User: The target is NapD, a chaperone from Pseudomonadota.

Its sequence is: MRIASLVVRAKPEHFAELNETLGEIPGVEVHGASAENGRMVLCIEDGEGYSITDSILAVSLAEHVLGATLAYEYTDEGLELLEA

The starting binder is a nanobody: DVQLVESGGGLVQPGGSLRLSCAASGFTFSDYFMGWFRQAPGKEREFIGAIGRRGGVTYYAISERGRFTISRDNSKNTLYLQMNSLRPEDTAVYYCAAIGLRMSGFDLRPEVDYWGQGTLVTVSS

Co-folded model of the target and the binder:
């Protein structure tokens, strides 16, 4: 089982839309947001029918996402490195 | 050499449908997140959507939700774009792209590594 936490930077005016659109990406849940800091915290879990790394990439590409940082990872197998 | 070759463009009436293909060679297609972009005359290139390496993850630009479907066939090294309910404003050159993810420390940066040559779609009465 693999779990990753991402910190997404975005303008607070887009948080409601991003909460919806990011939550539609497989395995992605929005766990918190700070309007003061312009950041949203996501948890991304392993699942059937998709790769967690593909979901991470989709978050990084999402409209209104200004940037994404991998904050934490948990796995009983290790998180696979993304190719450069 | 890397090649992305789009095909399937042409003239179509408003309300019509068109399916674009992008044949990939010269790289490991299944290692890449693949995307579609378009550029109308006099405008900047616009992101349409993308599909994950295994096909289970898709993302579409908000303006295109509901009309366009992206799919891929890794056994044929081919990316597809199904376009329905076409409108004159969909007239553009459509580009396929291979997208990589860069990491600098823990910061994530998506980048287009390879672009196709484009295929023209014209929607007109």
């Amino acid at each position: 089982m693999r779990i990753a936490s991402l910190v997404v930077r975005a303008k607070p005016e887009h948080f409601a839309e991003l909460n919806e659109t990011l939550g539609e990406i497989p395995g992605v849940e929005v766990h918190g947001a700070s309007a003061e800091n312009g950041r949203m915290v996501l948890c991304i879990e392993d699942g059937e029918g998709y790769s967690i790394t593909d979901s991470i990439l989709a978050v990084s590409l999402a409209e209104h996402v200004l940037g994404a940082t991998l904050a934490y990872e948990y796995t009983d197998e290790g998180l696979e490195l993304l190719e450069a | 050499d890397v090649q992305l070759v789009e095909s399937g463009g042409g003239l179509v009436q408003p309300g019509g449908s068109l399916r674009l293909s992008c044949a990939a060679s010269g790289f490991t297609f299944s290692d890449y997140f693949m995307g579609w972009f378009r550029q109308a005359p006099g405008k900047e290139r616009e992101f349409i959507g993308a599909i994950g390496r295994r096909g289970g993850v898709t993302y579409y630009a908000i303006s295109e939700r509901g009309r366009f479907t992206i799919s891929r066939d890794n056994s044929k090294n081919t990316l597809y774009l199904q376009m329905n309910s076409l409108r004159p404003e969909d007239t553009a050159v459509y580009y396929c792209a291979a997208i990589g993810l860069r990491m600098s420390g823990f910061d994530l940066r998506p980048e287009v590594d390879y672009w196709g040559q484009g295929t023209l779609v014209t929607v007109s009465s």

Where does it sit on the target?

Model: It covers the helix from target Thr53 to Leu61, nearby loops, and target strand residues Leu6 and Ala68 to Leu70. All structures and binding changes here are computed predictions, not laboratory measurements. Numbering runs sequentially along each chain, without an antibody scheme, and residues are the binder's unless marked as the target's.

User: The first trial is Val57His/Phe106Asn. Val57 in CDR2 rests against target Pro26, Asp54 and Ser55, and Phe106 in CDR3 shares a backbone hydrogen bond with target Leu70. Which direction does predicted binding move?

Model: Upward, so both substitutions enter the parent sequence, the best design so far. His57 keeps only target Pro26, and Asn106 retains the backbone bond. Phe47 and Leu101 gain contacts with target Leu61 and Ile56, while Tyr59 shifts from target Ala62 and Glu63 to Ala58. Better helix coverage may help, but neither substitution can be credited alone.

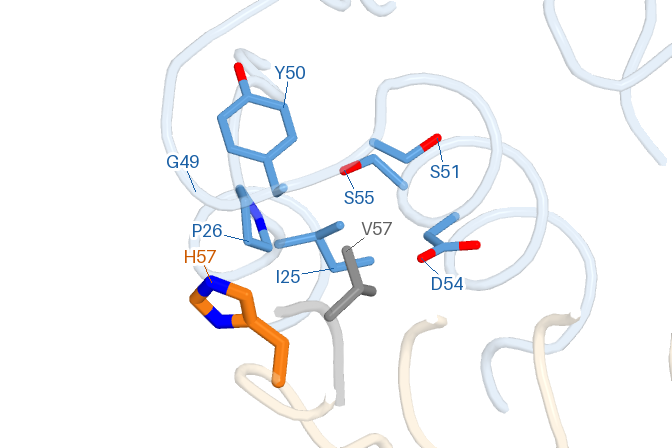
Val57His near target Pro26, Asp54 and Ser55, with the old side chain gray, the new one orange and target residues blue. In every panel, a dashed line is a polar contact in that particular model; only those that persist from model to model count as bonds in the text.

User: Leu101 in CDR3 touches target Ile56, Leu57 and Leu81. What does Leu101Trp do to the modelled strength of the complex?

Model: It weakens it greatly, leaving no reliable binding arrangement. Tryptophan is probably too bulky for this hydrophobic patch.

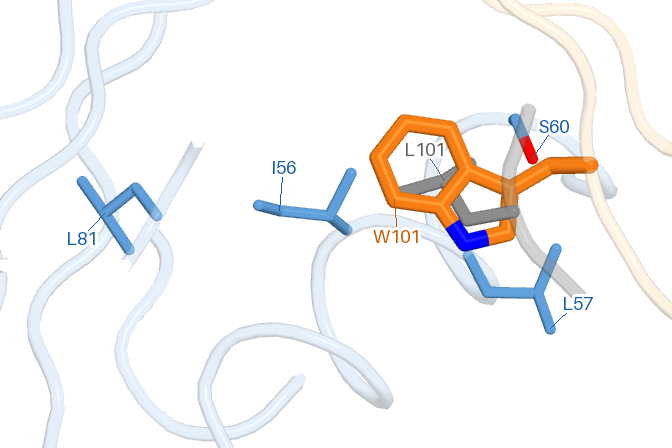
Leu101Trp beside target Ile56, Leu57 and Leu81.

User: Arg54 in CDR2 only grazes target Ser51. If Arg54Asn were the only difference from the parent sequence, would predicted binding remain the same?

Model: No, it would increase, and Asn54 is carried forward. It hydrogen bonds to the backbone of target Gly49, suggesting that a short amide suits this loop better than a long, charged side chain.

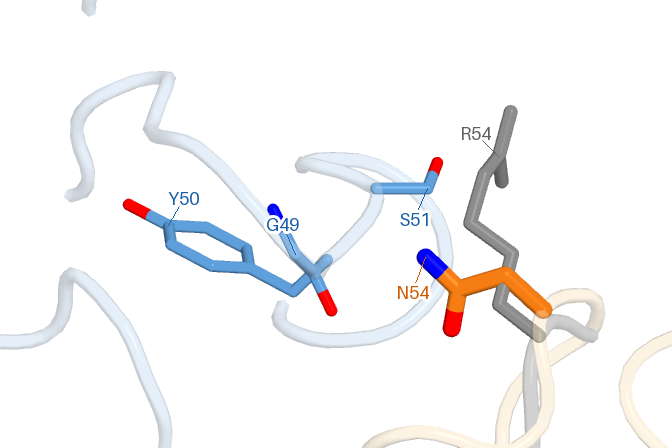
Arg54Asn beside target Gly49, Tyr50 and Ser51.

User: Phe33 in CDR1 lies against target Asp54, Leu57, Ala58 and Leu61. Is Phe33Arg predicted to improve on the parent sequence?

Model: No, it is a large step backward, and the binder cannot be placed with confidence. This mostly nonpolar helix face likely needs the ring and tolerates a buried charge poorly.

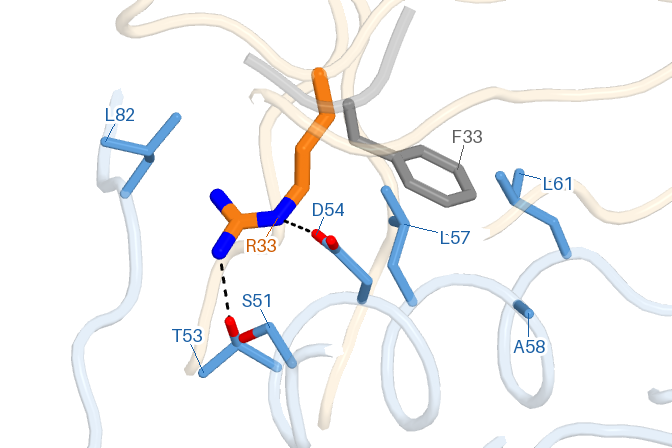
Phe33Arg with target Asp54, Leu57, Ala58 and Leu61.

User: Asn106 both touches target Leu70 and bonds to its backbone. Does Asn106Met leave the target bound more firmly?

Model: No, about as firmly in the prediction, so asparagine stays. Methionine loses the packing but keeps the backbone bond, which may be what matters more here.

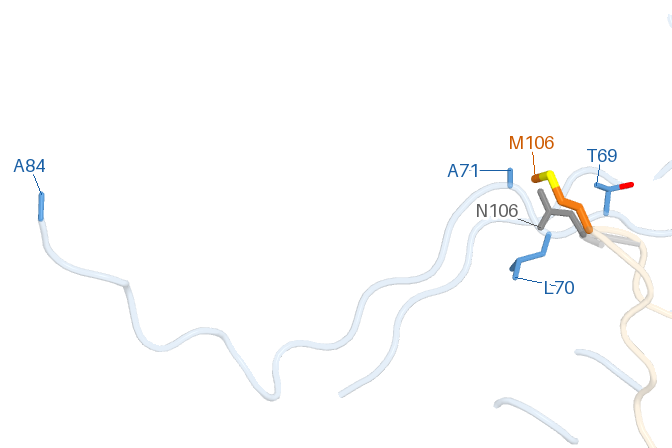
Asn106Met near target Thr69, Leu70 and Ala71.

User: Tyr59 in CDR2 contacts target Ile25, Pro26 and Ala58. Which way does computed binding move with Tyr59His?

Model: Sharply downward, with no dependable placement of the binder. The smaller, more polar ring probably cannot cover this nonpolar surface as tyrosine does.

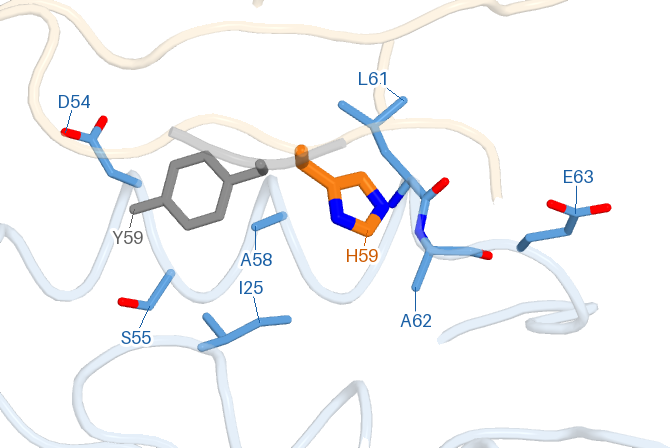
Tyr59His with target Ile25, Ala58 and Ala62.

User: Leu108 in CDR3 nestles among target Leu6, Ala68 and Leu70, pairing backbones with that alanine. What does Leu108Phe do to the complex's predicted strength?

Model: It weakens it substantially. Phenylalanine keeps those contacts and adds target Ile56, but framework Ile62 loses target Glu17, Thr21 and Glu63. The larger ring may shift the binder enough to open another edge of the interface.

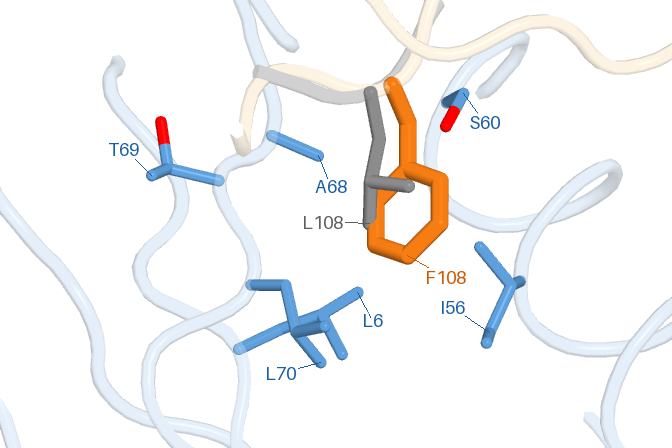
Leu108Phe among target Leu6, Ile56, Ala68 and Leu70.

User: Arg53 in CDR2 meets target Asp54 through packing, a salt bridge and a backbone hydrogen bond, while Tyr59 touches target Ile25, Pro26 and Ala58. With only Arg53His/Tyr59Ile changed, would binding stay the same?

Model: No, it is predicted to fall steeply. His53 trades the salt bridge for a hydrogen bond, Ile59 touches only target Ala62, and Leu101 loses target Thr53. Losing tyrosine is a plausible cause given Tyr59His, but this trial cannot separate the two substitutions.

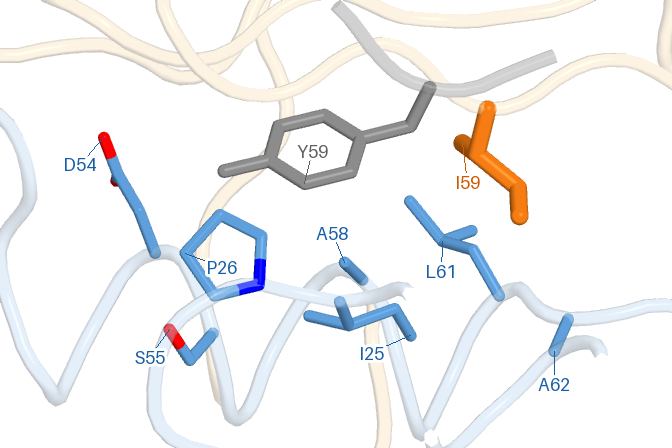
Tyr59Ile near target Ile25, Pro26, Ala58 and Ala62.

User: Gly100 in CDR3 just brushes target Leu57. Is Gly100Ile a predicted improvement?

Model: No, it is far worse. Ile100 still hardly reaches that leucine. Ile99 and Met103 gain target Leu57 and Leu81, while Leu101 loses target Thr53. These contacts do not explain the drop; perhaps the loop needs glycine's backbone freedom.

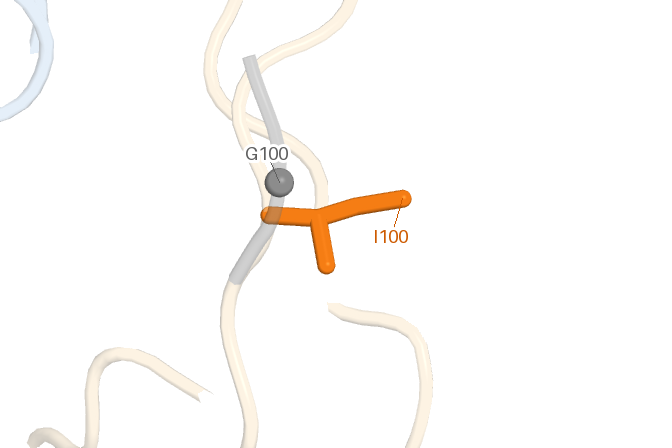
Gly100Ile, with no target residue close enough to be drawn.

User: His57 touches target Pro26 and Tyr50 and bonds to the backbone of target Gly49, while Asn106 contacts target Leu70. Does His57Leu/Asn106Tyr hold the target more firmly?

Model: No, much less firmly, as modelled. Leu57 touches target Pro26, Asp54, Ser55 and Ala58 but loses the hydrogen bond, and Tyr106 keeps only its backbone bond. Tyr59 moves from target Pro26 toward Ala62 and Glu63. Either new side chain could fit poorly, and the contacts do not say which.

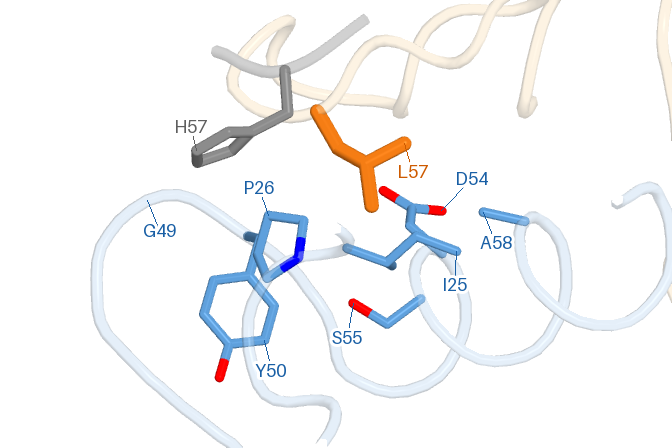
His57Leu with target Pro26, Gly49, Tyr50 and Ser55.

User: Leu108 still sits against target Leu6, Ala68 and Leu70. Which direction does predicted binding take with Leu108Gly?

Model: Far downward, and no trustworthy complex emerges. Glycine presumably leaves the hydrophobic pocket empty and loosens the backbone pairing. Since phenylalanine also fares badly, the pocket seems to favor leucine's size.

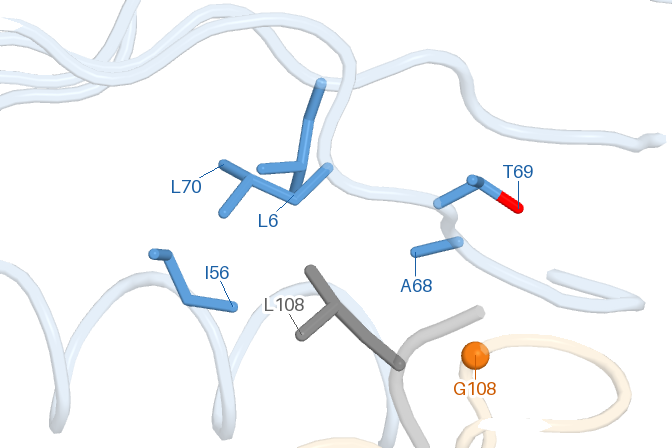
Leu108Gly among target Leu6, Ala68 and Leu70.

User: His57Val restores the starting residue, replacing a histidine that contacts target Pro26, Gly49 and Tyr50. What does it do to the strength of the complex?

Model: It strengthens it in the prediction, so valine rejoins the parent sequence. Val57 again meets target Pro26, Asp54 and Ser55. Tyr59 trades target Pro26 and Ala58 for target Ala62 and a bond to the target Glu63 backbone, and Leu108 gains target Ile56. Compact valine may fit better between loop and helix. This hints that Phe106Asn drives the first trial's gain, although position 54 now differs too.

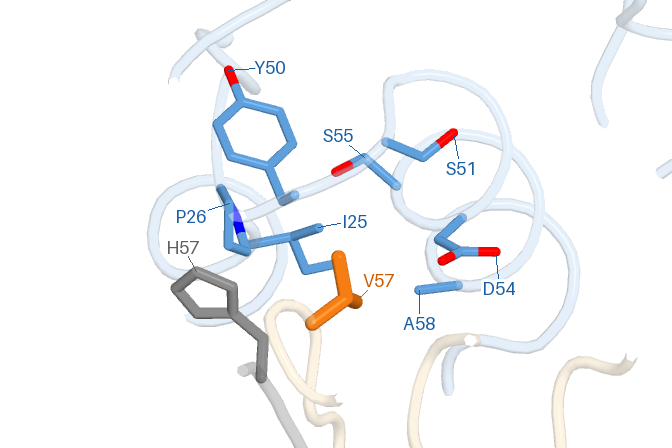
His57Val beside target Pro26, Asp54 and Ser55.

User: Gly52 in CDR2 makes glancing contact with target Asp54. Would Gly52Ala alone leave binding unchanged?

Model: No, expected binding drops greatly, and the binder's position becomes uncertain. There may be no room for even a methyl group so near the helix.

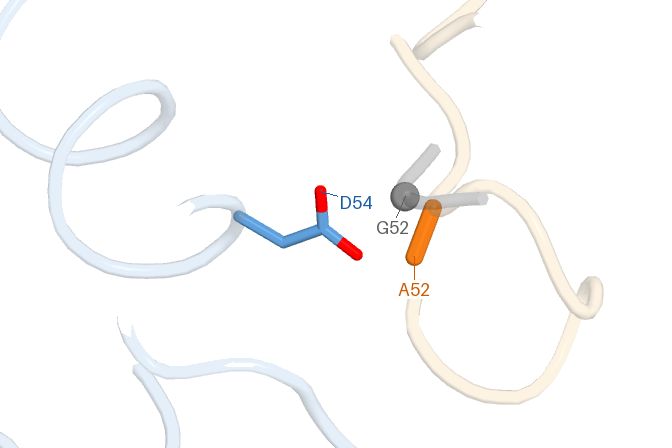
Gly52Ala next to target Asp54.

User: Asn54 bonds to the backbone of target Gly49, and Gly56 skims target Pro26, Gly49 and Tyr50. Is Asn54Met/Gly56Phe predicted to beat the parent sequence?

Model: No, it falls far behind. Phe56 lies against target Gly49 and Tyr50, but Met54 loses the hydrogen bond and Val57 loses target Ser55. The missing bond, a distorted CDR2 turn, or both could be responsible.

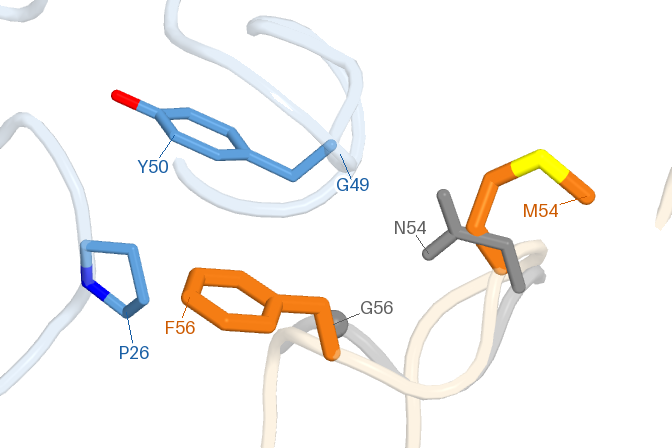
Asn54Met/Gly56Phe near target Pro26, Gly49 and Tyr50.

User: Gly52 lightly touches target Asp54, while Arg53 forms a salt bridge and backbone bond with it and a hydrogen bond to target Ser51. Does Gly52Ala/Arg53Gly give a firmer hold?

Model: No, the predicted hold is much weaker. Ala52 presses against target Asp54, Gly53 loses arginine's bonds, and Val57 leaves target Asp54 and Ser55. Gly52Ala is already damaging alone, so the cost of Arg53Gly is unclear.

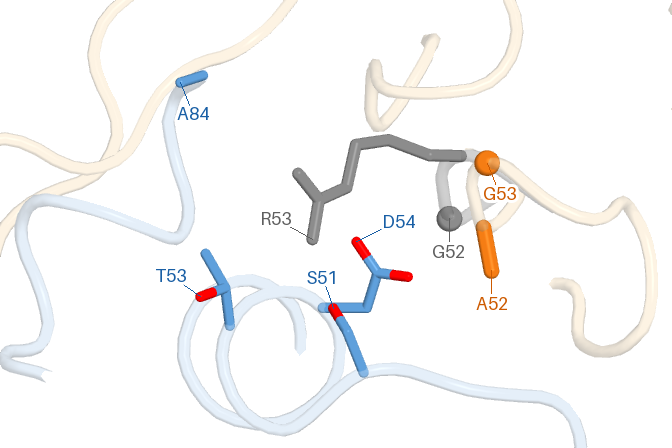
Gly52Ala/Arg53Gly with target Ser51, Thr53 and Asp54.

User: Arg53 has those same bonds to target Ser51 and Asp54, and Arg102 in CDR3 has no consistent target contact. Which way does computed binding move with Arg53Ser/Arg102Ser?

Model: Upward, and both are kept. Ser53 retains the backbone bond to target Asp54 and replaces the salt bridge with a hydrogen bond, while Ser102 also lacks a steady partner. A small hydroxyl side chain may satisfy the aspartate with less crowding, but either substitution could supply the gain.

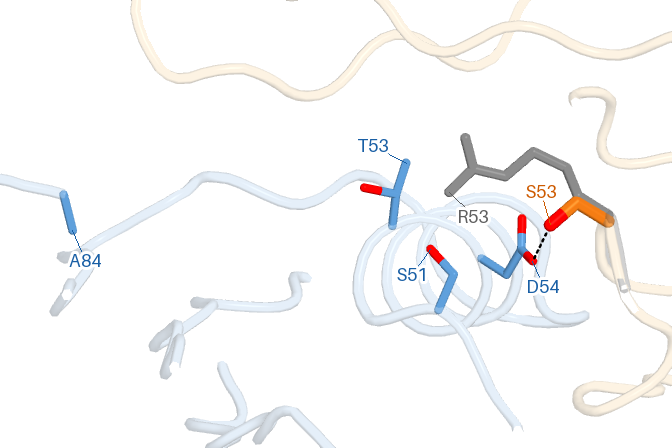
Arg53Ser beside target Ser51, Thr53 and Asp54.

User: Which design is best overall?

Model: The one carrying Arg53Ser/Arg54Asn/Arg102Ser/Phe106Asn. It is predicted to bind far better than the start, with a confidently modelled interface.

Its sequence is: DVQLVESGGGLVQPGGSLRLSCAASGFTFSDYFMGWFRQAPGKEREFIGAIGSNGGVTYYAISERGRFTISRDNSKNTLYLQMNSLRPEDTAVYYCAAIGLSMSGNDLRPEVDYWGQGTLVTVSS

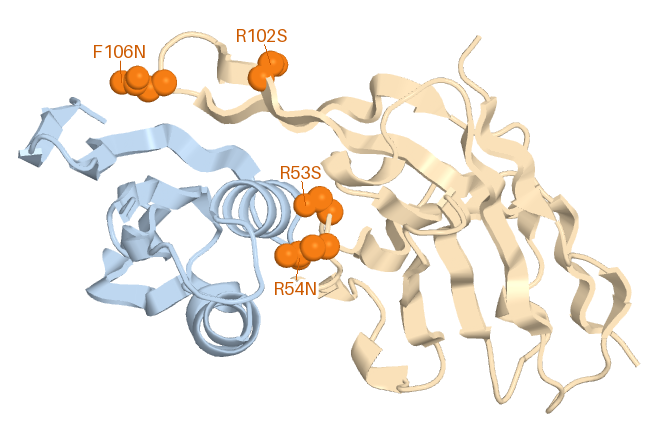
The whole final complex, with the target pale blue, the binder pale orange and side chains that differ from the start as orange spheres.

User: What does this target want from a binder?

Model: The predictions favor closely fitted hydrophobic coverage of the target helix: aromatic Phe33 over target Leu57, Ala58 and Leu61, Leu101 beside target Leu57, and Tyr59 and compact Val57 along the adjoining loops. Along the target strand, they favor backbone hydrogen bonds from positions 106 and 108 to target Leu70 and Ala68, with leucine at 108 and either asparagine or methionine at 106. In CDR2, they favor short polar side chains at 53 and 54, and a salt bridge to target Asp54 appears unnecessary.

They disfavor replacing Gly52 or Gly100, putting arginine at 33, giving up Tyr59, enlarging Leu101 or Leu108 to aromatics, and stripping the side chain from 108.